A nanobody against acetolactate synthase, substitution by substitution

The starting design is a nanobody that sits across a helix, several strands and the terminal loop of its target, acetolactate synthase from Rhodobacterales. The target sequence may represent only one domain of the protein. All structures here are predicted, and every effect on binding is computed from them rather than measured.

Target sequence: MIQKAQISSVCALLAATSVQAQSMIEVPSGQPVTFQDVIWEAEGDENTYRFRYIAPEIARDGGSIDFDEAEGDLRYLCEQSALPALKRKERPVARIVITLSDRPVAFGETDPQATQFFDSYTPQGNSCIWEGF

Starting design: EVQLVESGGRLVRTGGSLRLSCAASGFTFSIYVMGWFRQAPGKEREVVAAIKSSSGETTHASFVKGRFTISRDNAKNTVYLQMNSLKPEDTAVYYCAARGPSREPGLENYQYWGQGTQVTVSS

Predicted complex (target, then binder):
Amino acid sequence: MIQKAQISSVCALLAATSVQAQSMIEVPSGQPVTFQDVIWEAEGDENTYRFRYIAPEIARDGGSIDFDEAEGDLRYLCEQSALPALKRKERPVARIVITLSDRPVAFGETDPQATQFFDSYTPQGNSCIWEGF
Amino acid sequence: EVQLVESGGRLVRTGGSLRLSCAASGFTFSIYVMGWFRQAPGKEREVVAAIKSSSGETTHASFVKGRFTISRDNAKNTVYLQMNSLKPEDTAVYYCAARGPSREPGLENYQYWGQGTQVTVSS
């Protein structure tokens, strides 16, 4: 009886933690980050892939992470999340855009309440080279 | 009020050097991408160089081929463009501009612009 109750409690806790751990992405700032989606934009001969992530702590109201703290997370997500996922695809990639948002925002829409950080990169081997402009 | 004020543009001979400065005020300079742009008469405005906020990483247009170097001093809220080996085709009005972290790259996404400073390169 005791082993049965302990096994059930441990399984429930492990199942909850396992689901949370699988959805979260570790980033250099230590903030919680989860994947939202990827948007493919073909423009002429160039393919841009927008990898969008949810990072509640960048919120300007109540968040603990500002842009200076998140800047390394954007490159890290490009190099360790987006680029590996794209290498499993057959299509060439001209540009990767990384978006952090404190909440989900529909693509192409504006939410005045949302805080979003963007950076753009050109893939080179296993690295993301900042585009700058 | 946000202000970007370029200075240092003047007439120089081919092969000469020039340093442009842009003094910024009215916003949190250290978190903005700063850029230099130029526009020659009858041509579209084009990017010359940009410098990332905290990391200081830079990008330069291919047509400057290591002749120009962007830099910034966050303590002075100032961005610079060192221009070496100047050519007549570098003749243009040079603009300083700023893009916040909530803006994607692109000319259309720069929020703040200076008045421009004229650079003229003679034969």
């Amino acid at each position: 009886m005791i082993q049965k109750a302990q096994i059930s409690s441990v399984c429930a806790l492990l199942a909850a933690t396992s689901v949370q751990a699988q959805s979260m992405i570790e980033v250099p700032s230590g903030q919680p980050v989860t994947f939202q989606d990827v948007i493919w934009e073909a423009e002429g001969d160039e393919n841009t892939y927008r990898f969008r992530y949810i990072a509640p702590e960048i919120a300007r109201d109540g968040g603990s992470i500002d842009f200076d703290e998140a800047e390394g997370d954007l490159r890290y997500l490009c190099e360790q999340s987006a680029l590996p996922a794209l290498k499993r695809k057959e299509r060439p990639v001209a540009r990767i855009v990384i978006t952090l948002s404190d909440r989900p925002v529909a693509f192409g829409e504006t939410d005045p309440q949302a805080t979003q950080f963007f950076d753009s990169y050109t893939p080179q081997g296993n690295s993301c080279i900042w585009e700058g402009f | 009020e946000v202000q970007l004020v370029e200075s240092g543009g003047r007439l120089v001979r081919t092969g000469g050097s020039l340093r442009l400065s842009c003094a910024a005020s009215g916003f949190t300079f250290s978190i903005y991408v700063m850029g230099w742009f130029r526009q020659a008469p009858g041509k579209e405005r084009e990017v010359v160089a940009a410098i990332k906020s905290s990391s200081g990483e830079t990008t330069h247009a291919s047509f400057v081929k290591g002749r120009f170097t962007i830099s910034r001093d966050n303590a002075k809220n100032t961005v610079y463009l060192q221009m070496n080996s100047l050519k007549p085709e570098d003749t243009a009005v040079y603009y300083c501009a700023a893009r916040g972290p909530s803006r994607e790259p692109g000319l259309e996404n720069y929020q703040y612009w200076g008045q421009g400073t004229q650079v003229t390169v003679s034969s």

Residues are numbered sequentially along each chain, not by an antibody scheme. In the binder's CDR2, K52 forms salt bridges with target E71 and D119, and E57 pairs with target R75. In CDR3, P101 lies against target F67 and F117, while E104 pairs with target R50. Binder V33, K52 and E57 gather around the target's W130, and binder V47, A50, T59 and Y110 surround its F133. This design is the current lead as the trials begin.

Trial 1 combines S54D, R99N and E104D. S54 hydrogen-bonds to target E71, R99 bonds to the backbone of target G132, and E104 touches target F118 as well as R50. The variant is predicted to bind far less strongly than the current lead and is dropped. It cannot be placed reliably on the target, so its contacts are unknown. An aspartate facing E71 could be repelled, but the effects of the three substitutions cannot be separated.

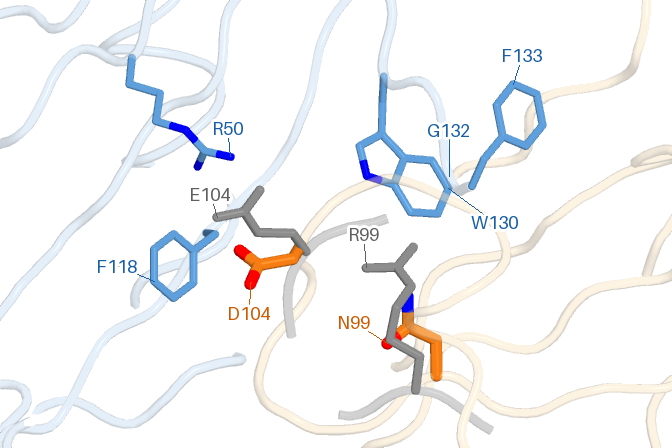
E104D and R99N near target R50, F118, G132 and F133, with old side chains in gray, new ones in orange and target residues in blue. These views use one predicted model apiece and draw its polar contacts as dashes; the discussion ignores those that don't recur across predictions.

Trial 2 makes Y32H in CDR1, where the tyrosine has no consistent contact with the target. Taken alone, this variant is expected to bind more tightly, and it becomes the current lead. H32 rests against target F67 and hydrogen-bonds to target D119. The smaller ring probably fits beside the phenylalanine while putting a nitrogen within reach of the carboxylate.

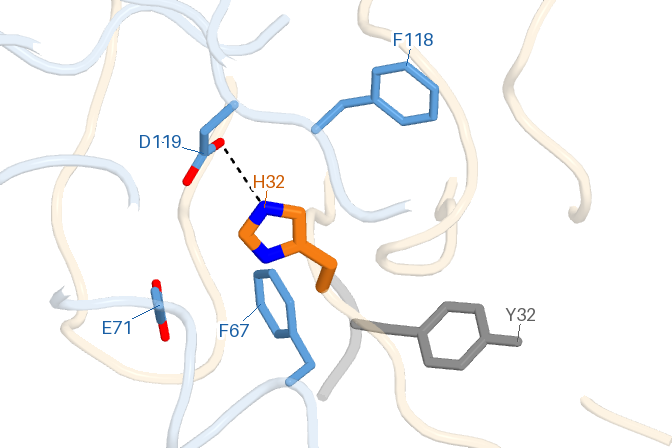
Y32H with target F67, E71, F118 and D119.

Trial 3 introduces K52Y, E57W and P101Y. K52 and E57 supply the CDR2 salt bridges, and P101 adds a backbone hydrogen bond with target F118 to its aromatic contacts. In the prediction, the change seems to hurt badly, and it is discarded. No dependable arrangement of the complex emerges. Lost charge pairing and crowding by three large rings are both plausible causes.

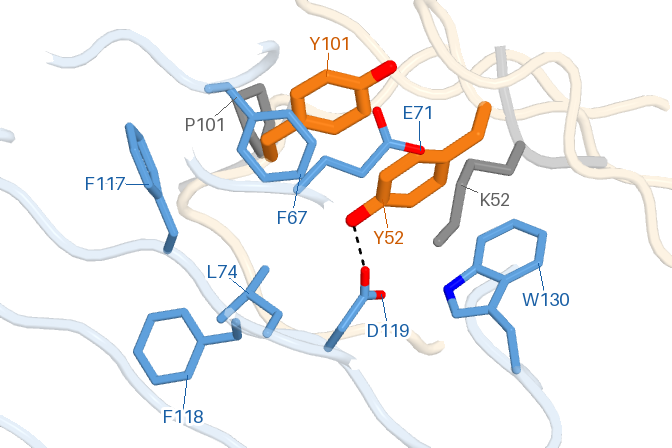
K52Y and P101Y with target F67, E71, F117, D119 and W130.

Trial 4 tests R99Q. In the current lead, this CDR3 arginine hydrogen-bonds to the backbone of target G132 and F133. When R99Q is introduced, the modelled complex is much weaker, so arginine stays. Glutamine only grazes those residues, and the binder shifts, with H32 exchanging its bond to target D119 for one to D68. The shorter polar side chain may fail to hold the terminal loop while offering little in return.

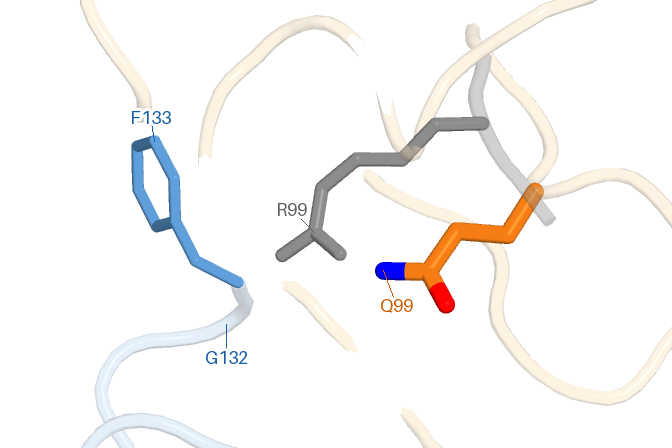
R99Q with target G132 and F133.

Trial 5 makes I51L at a CDR2 position that only brushes target W130. Carrying I51L, the binder is improved in predicted binding and becomes the current lead. Leucine touches W130 just as lightly, and binder T59 loses a hydrogen bond to that residue's backbone. The contacts do not explain the gain.

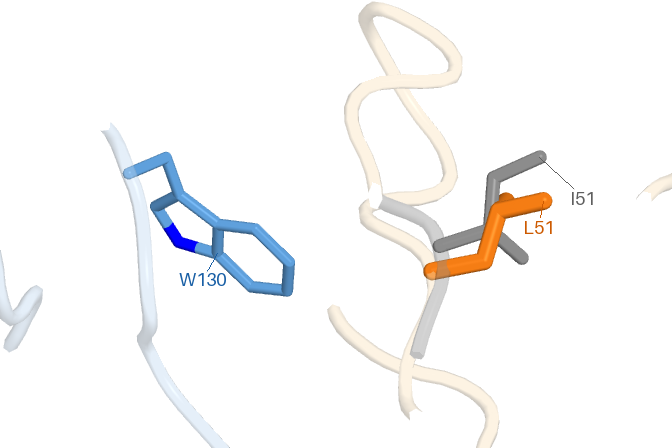
I51L with target W130.

Trial 6 tests S53T, also in CDR2, where the serine has no lasting contact with the target. The variant is predicted to bind about as strongly as the current lead and is not adopted. Threonine likewise finds no partner, so its extra methyl group probably has little bearing on the interface.

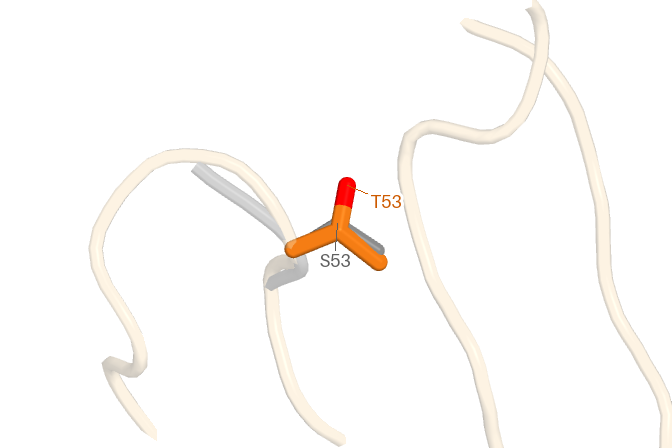
S53T, with no target residue near enough to be drawn.

Trial 7 makes the reversion H32Y, replacing the histidine that meets target F67 and D119. By the computed result, this variant may well bind less tightly than the current lead, which keeps H32. Tyrosine holds neither contact, and binder E57 now lies near the like charge of target E71. This supports the idea that the histidine's own contacts account for its advantage.

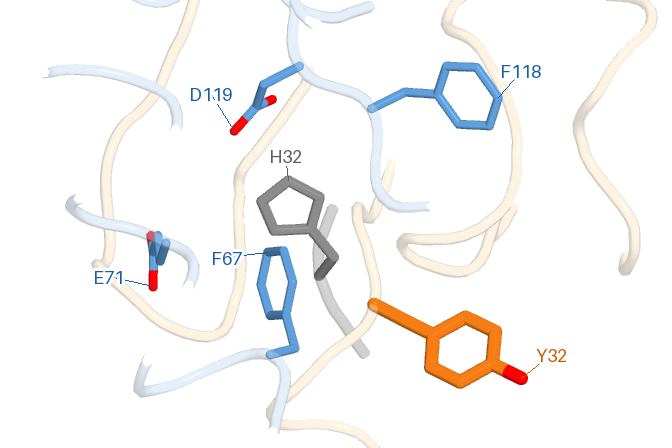
H32Y with target F67, E71, F118 and D119.

Trial 8 combines E104K, G106E and Y110F in CDR3. E104 pairs with target R50, G106 shares a backbone hydrogen bond with target F133, and Y110 leans on that same residue. The change seems to hurt predicted binding and is set aside. The binder shifts, and K104 makes only glancing contacts. E106 meets target R50 and F107 instead of bonding to F133, while F110 stays against F133. Reversing the charge opposite R50 is a likely cost, though this trial does not isolate it.

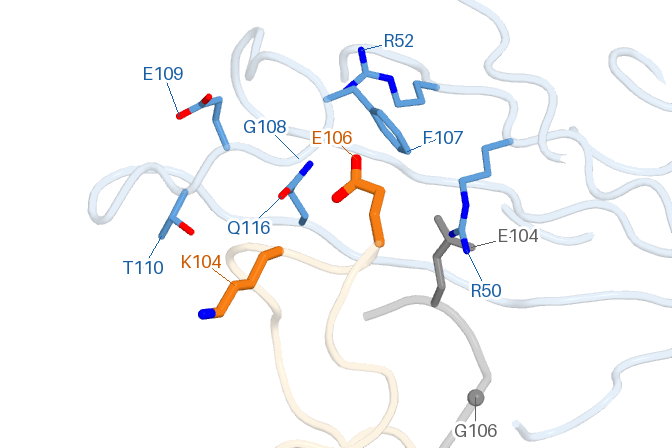
G106E and E104K, with the old binder laid onto the new pose, near target R50, F107, E109, T110 and Q116.

Trial 9 brings together L51F, T59L and E104I. L51 skims target W130, T59 lies against target W130, E131 and F133, and E104 contacts target R50 and F118. With these substitutions, the modelled complex is much weaker, and the current lead stands. F51 remains peripheral, L59 loses F133, and I104 keeps F118 but cannot form a salt bridge. Either loss could contribute.

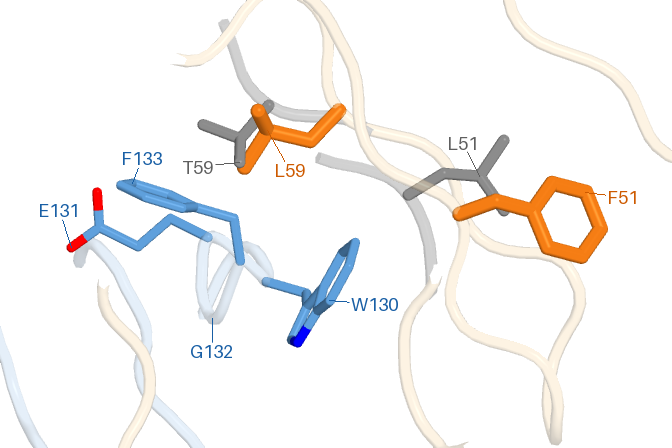
T59L and L51F with target W130, E131, G132 and F133.

Trial 10 introduces R99M, R103V and G106R. R99 and G106 hydrogen-bond to the backbone of the target's terminal loop, whereas R103 scarcely reaches target F118. Carrying all three, the binder is improved in predicted binding and becomes the current lead, retaining H32 and L51.

The new side chains offer no clear explanation. M99 and V103 touch the target only lightly, the hydrogen bonds from positions 99 and 106 are gone, and R106 sits near the like charge of target R50. Elsewhere, binder H32, A50 and S54 gain close contact with target D119, G132 and E71, respectively, although binder T59 and S102 lose contacts. The benefit may come from this resettling, and no single substitution can be credited. Despite the result for R99Q, arginine at 99 appears dispensable in this combination.

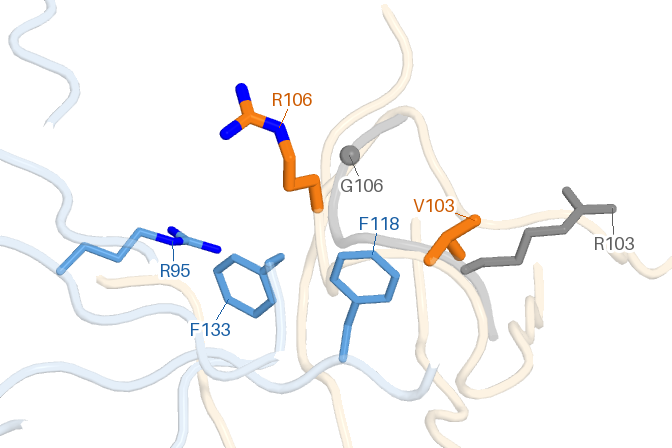
G106R and R103V with target R95, F118 and F133.

Trial 11 combines V33A, L51F and S102D. V33 rests on target W130, L51 brushes it, and S102 lies at the edge of target Q116 and F118. The variant is predicted to bind far less strongly than the current lead and is dropped. All three positions keep their partners, but binder L107 loses contact with target F133, and binder R106 approaches target R95. Thinner cover over W130 or added repulsion might be responsible. L51F has now appeared in two unfavorable combinations, neither of which isolates it.

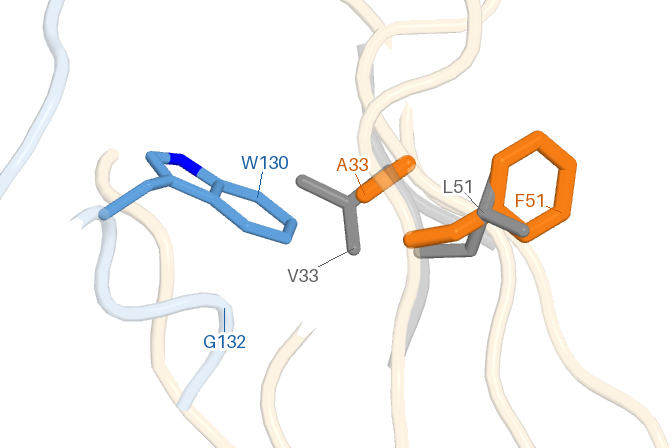
V33A and L51F with target W130 and G132.

Trial 12 tests E104L. In the current lead, the glutamate forms salt bridges with both target R50 and R95 and lies against target V97 and F118. Taken alone, this variant is expected to bind far less tightly, so E104 stays. Leucine preserves the nonpolar contacts but loses both salt bridges, and neighboring P105 loses its hydrogen bond to target R95. Charge therefore seems central here, consistent with the combinations containing lysine or isoleucine. The aspartate in trial 1 may have lacked the reach, although it too came with other substitutions.

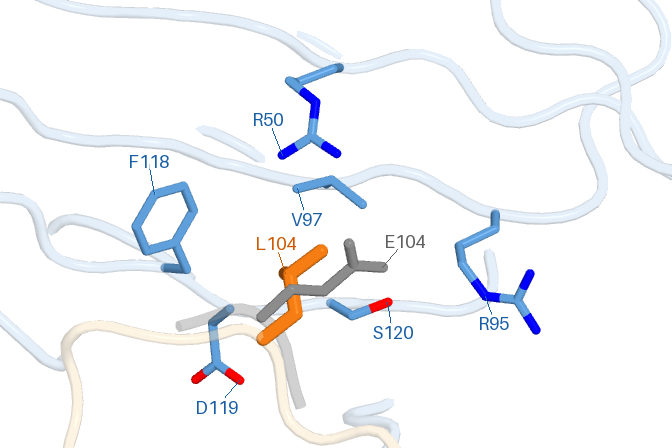
E104L with target R50, R95, V97 and F118.

Trial 13 makes Y110L, replacing a tyrosine that now hydrogen-bonds to the backbone of target G132. The change seems to hurt predicted binding greatly and is not kept. Leucine touches target F133 but cannot supply that bond. Contacts around F133 also rearrange, with binder V33 and F37 gaining it and V47 losing it. The tyrosine probably helps seat the terminal loop through its length and hydroxyl group.

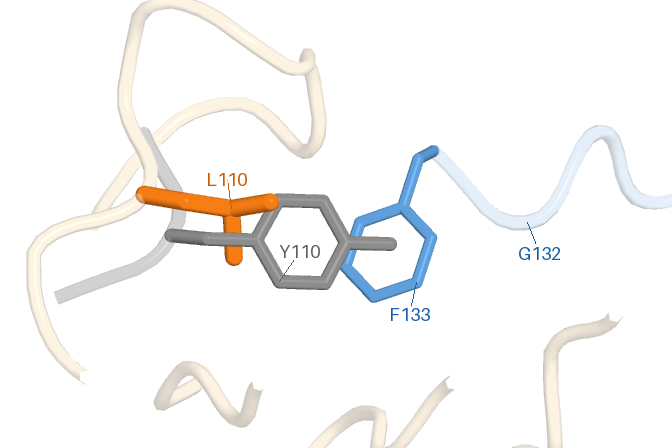
Y110L with target G132 and F133.

Trial 14 introduces S30N, S54K and S102R. S30 touches target F67, S54 touches target E71, and S102 grazes target Q116 and F118. With these substitutions, the modelled complex is weaker, and the current lead is retained. N30 loses its contact, while K54 lies against target D68 and E71 and bonds to the D68 backbone. R102 reaches target F117 and the positively charged R60, and binder P101 loses F117. Repulsion and lost aromatic contacts may outweigh what is gained.

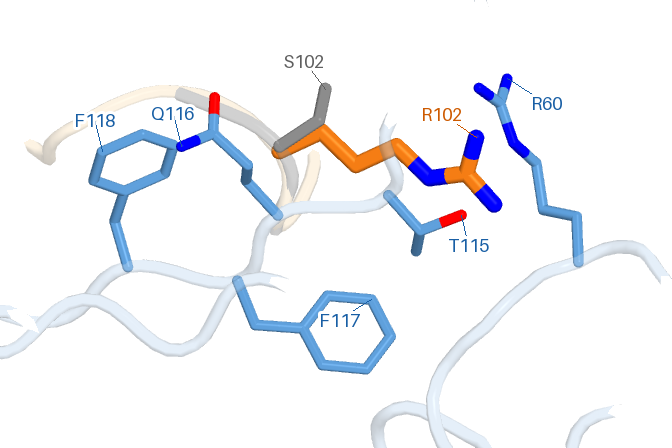
S102R with target R60, Q116, F117 and F118.

Trial 15 repeats H32Y in the altered CDR3 background, where H32 nestles against target F67 and D119 and hydrogen-bonds to the latter. Carrying H32Y, the binder is impaired in predicted binding, so histidine stays. Tyrosine again finds no stable partner, and a new contact between binder I31 and target F67 apparently does not compensate.

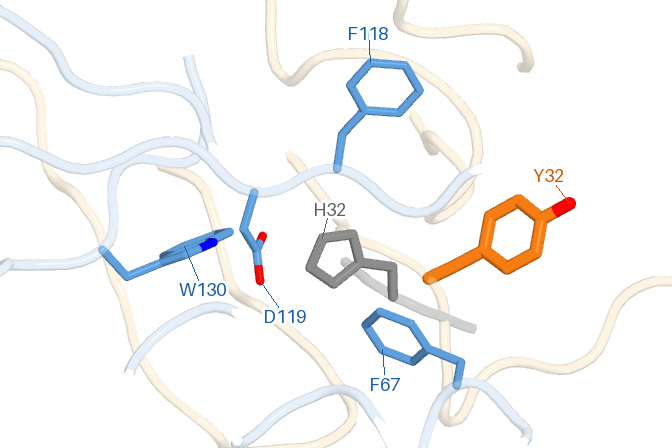
H32Y with target F67, F118, D119 and W130.

Trial 16 tests H32L, replacing the same partner of target F67 and D119 with a nonpolar side chain. The variant is predicted to bind far less strongly than the current lead and is discarded. Leucine keeps F67 but loses D119, and binder S54, P105 and L107 also lose contacts. Together with the tyrosine results, this suggests that position 32 needs both a compact shape and a well-placed hydrogen-bonding group.

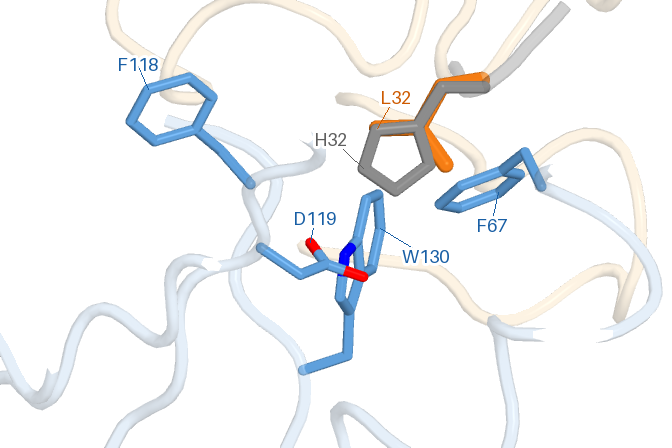
H32L with target F67, F118, D119 and W130.

The best design overall is the one from trial 10, which carries Y32H, I51L, R99M, R103V and G106R. It is predicted to bind far better than the starting design, and its interface is modelled with confidence.

Final design: EVQLVESGGRLVRTGGSLRLSCAASGFTFSIHVMGWFRQAPGKEREVVAALKSSSGETTHASFVKGRFTISRDNAKNTVYLQMNSLKPEDTAVYYCAAMGPSVEPRLENYQYWGQGTQVTVSS

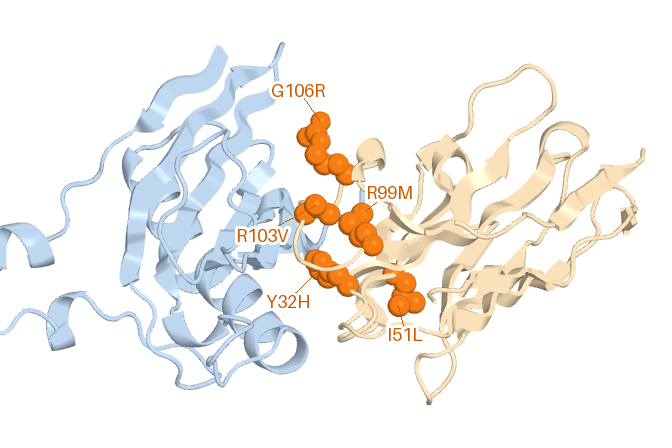
The whole final complex, with the target in pale blue, the binder in pale orange and side chains that differ from the start as orange spheres.

Against this target, the predictions favor side chains that place a polar group precisely beside the target's aromatic residues. The clearest cases in the binder are histidine at 32, meeting target F67 and D119; glutamate at 104, bridging target R50 and R95; and tyrosine at 110, bonding to the backbone of target G132. Leucine at any of these positions carries a large predicted cost, even though it makes nonpolar contacts.

With less certainty, since they were changed only in groups, the predictions favor keeping the charges of binder K52 and E57 opposite target E71, D119 and R75. The same holds for the compact binder residues V33, T59 and P101 against the target's aromatic rings. Leucine at 51 and the combination of M99, V103 and R106 are also favored, for reasons the contacts leave unclear. The predictions argue against removing or reversing the charge at 104, returning tyrosine to 32, or placing large aromatic rings at 52, 57 and 101 together.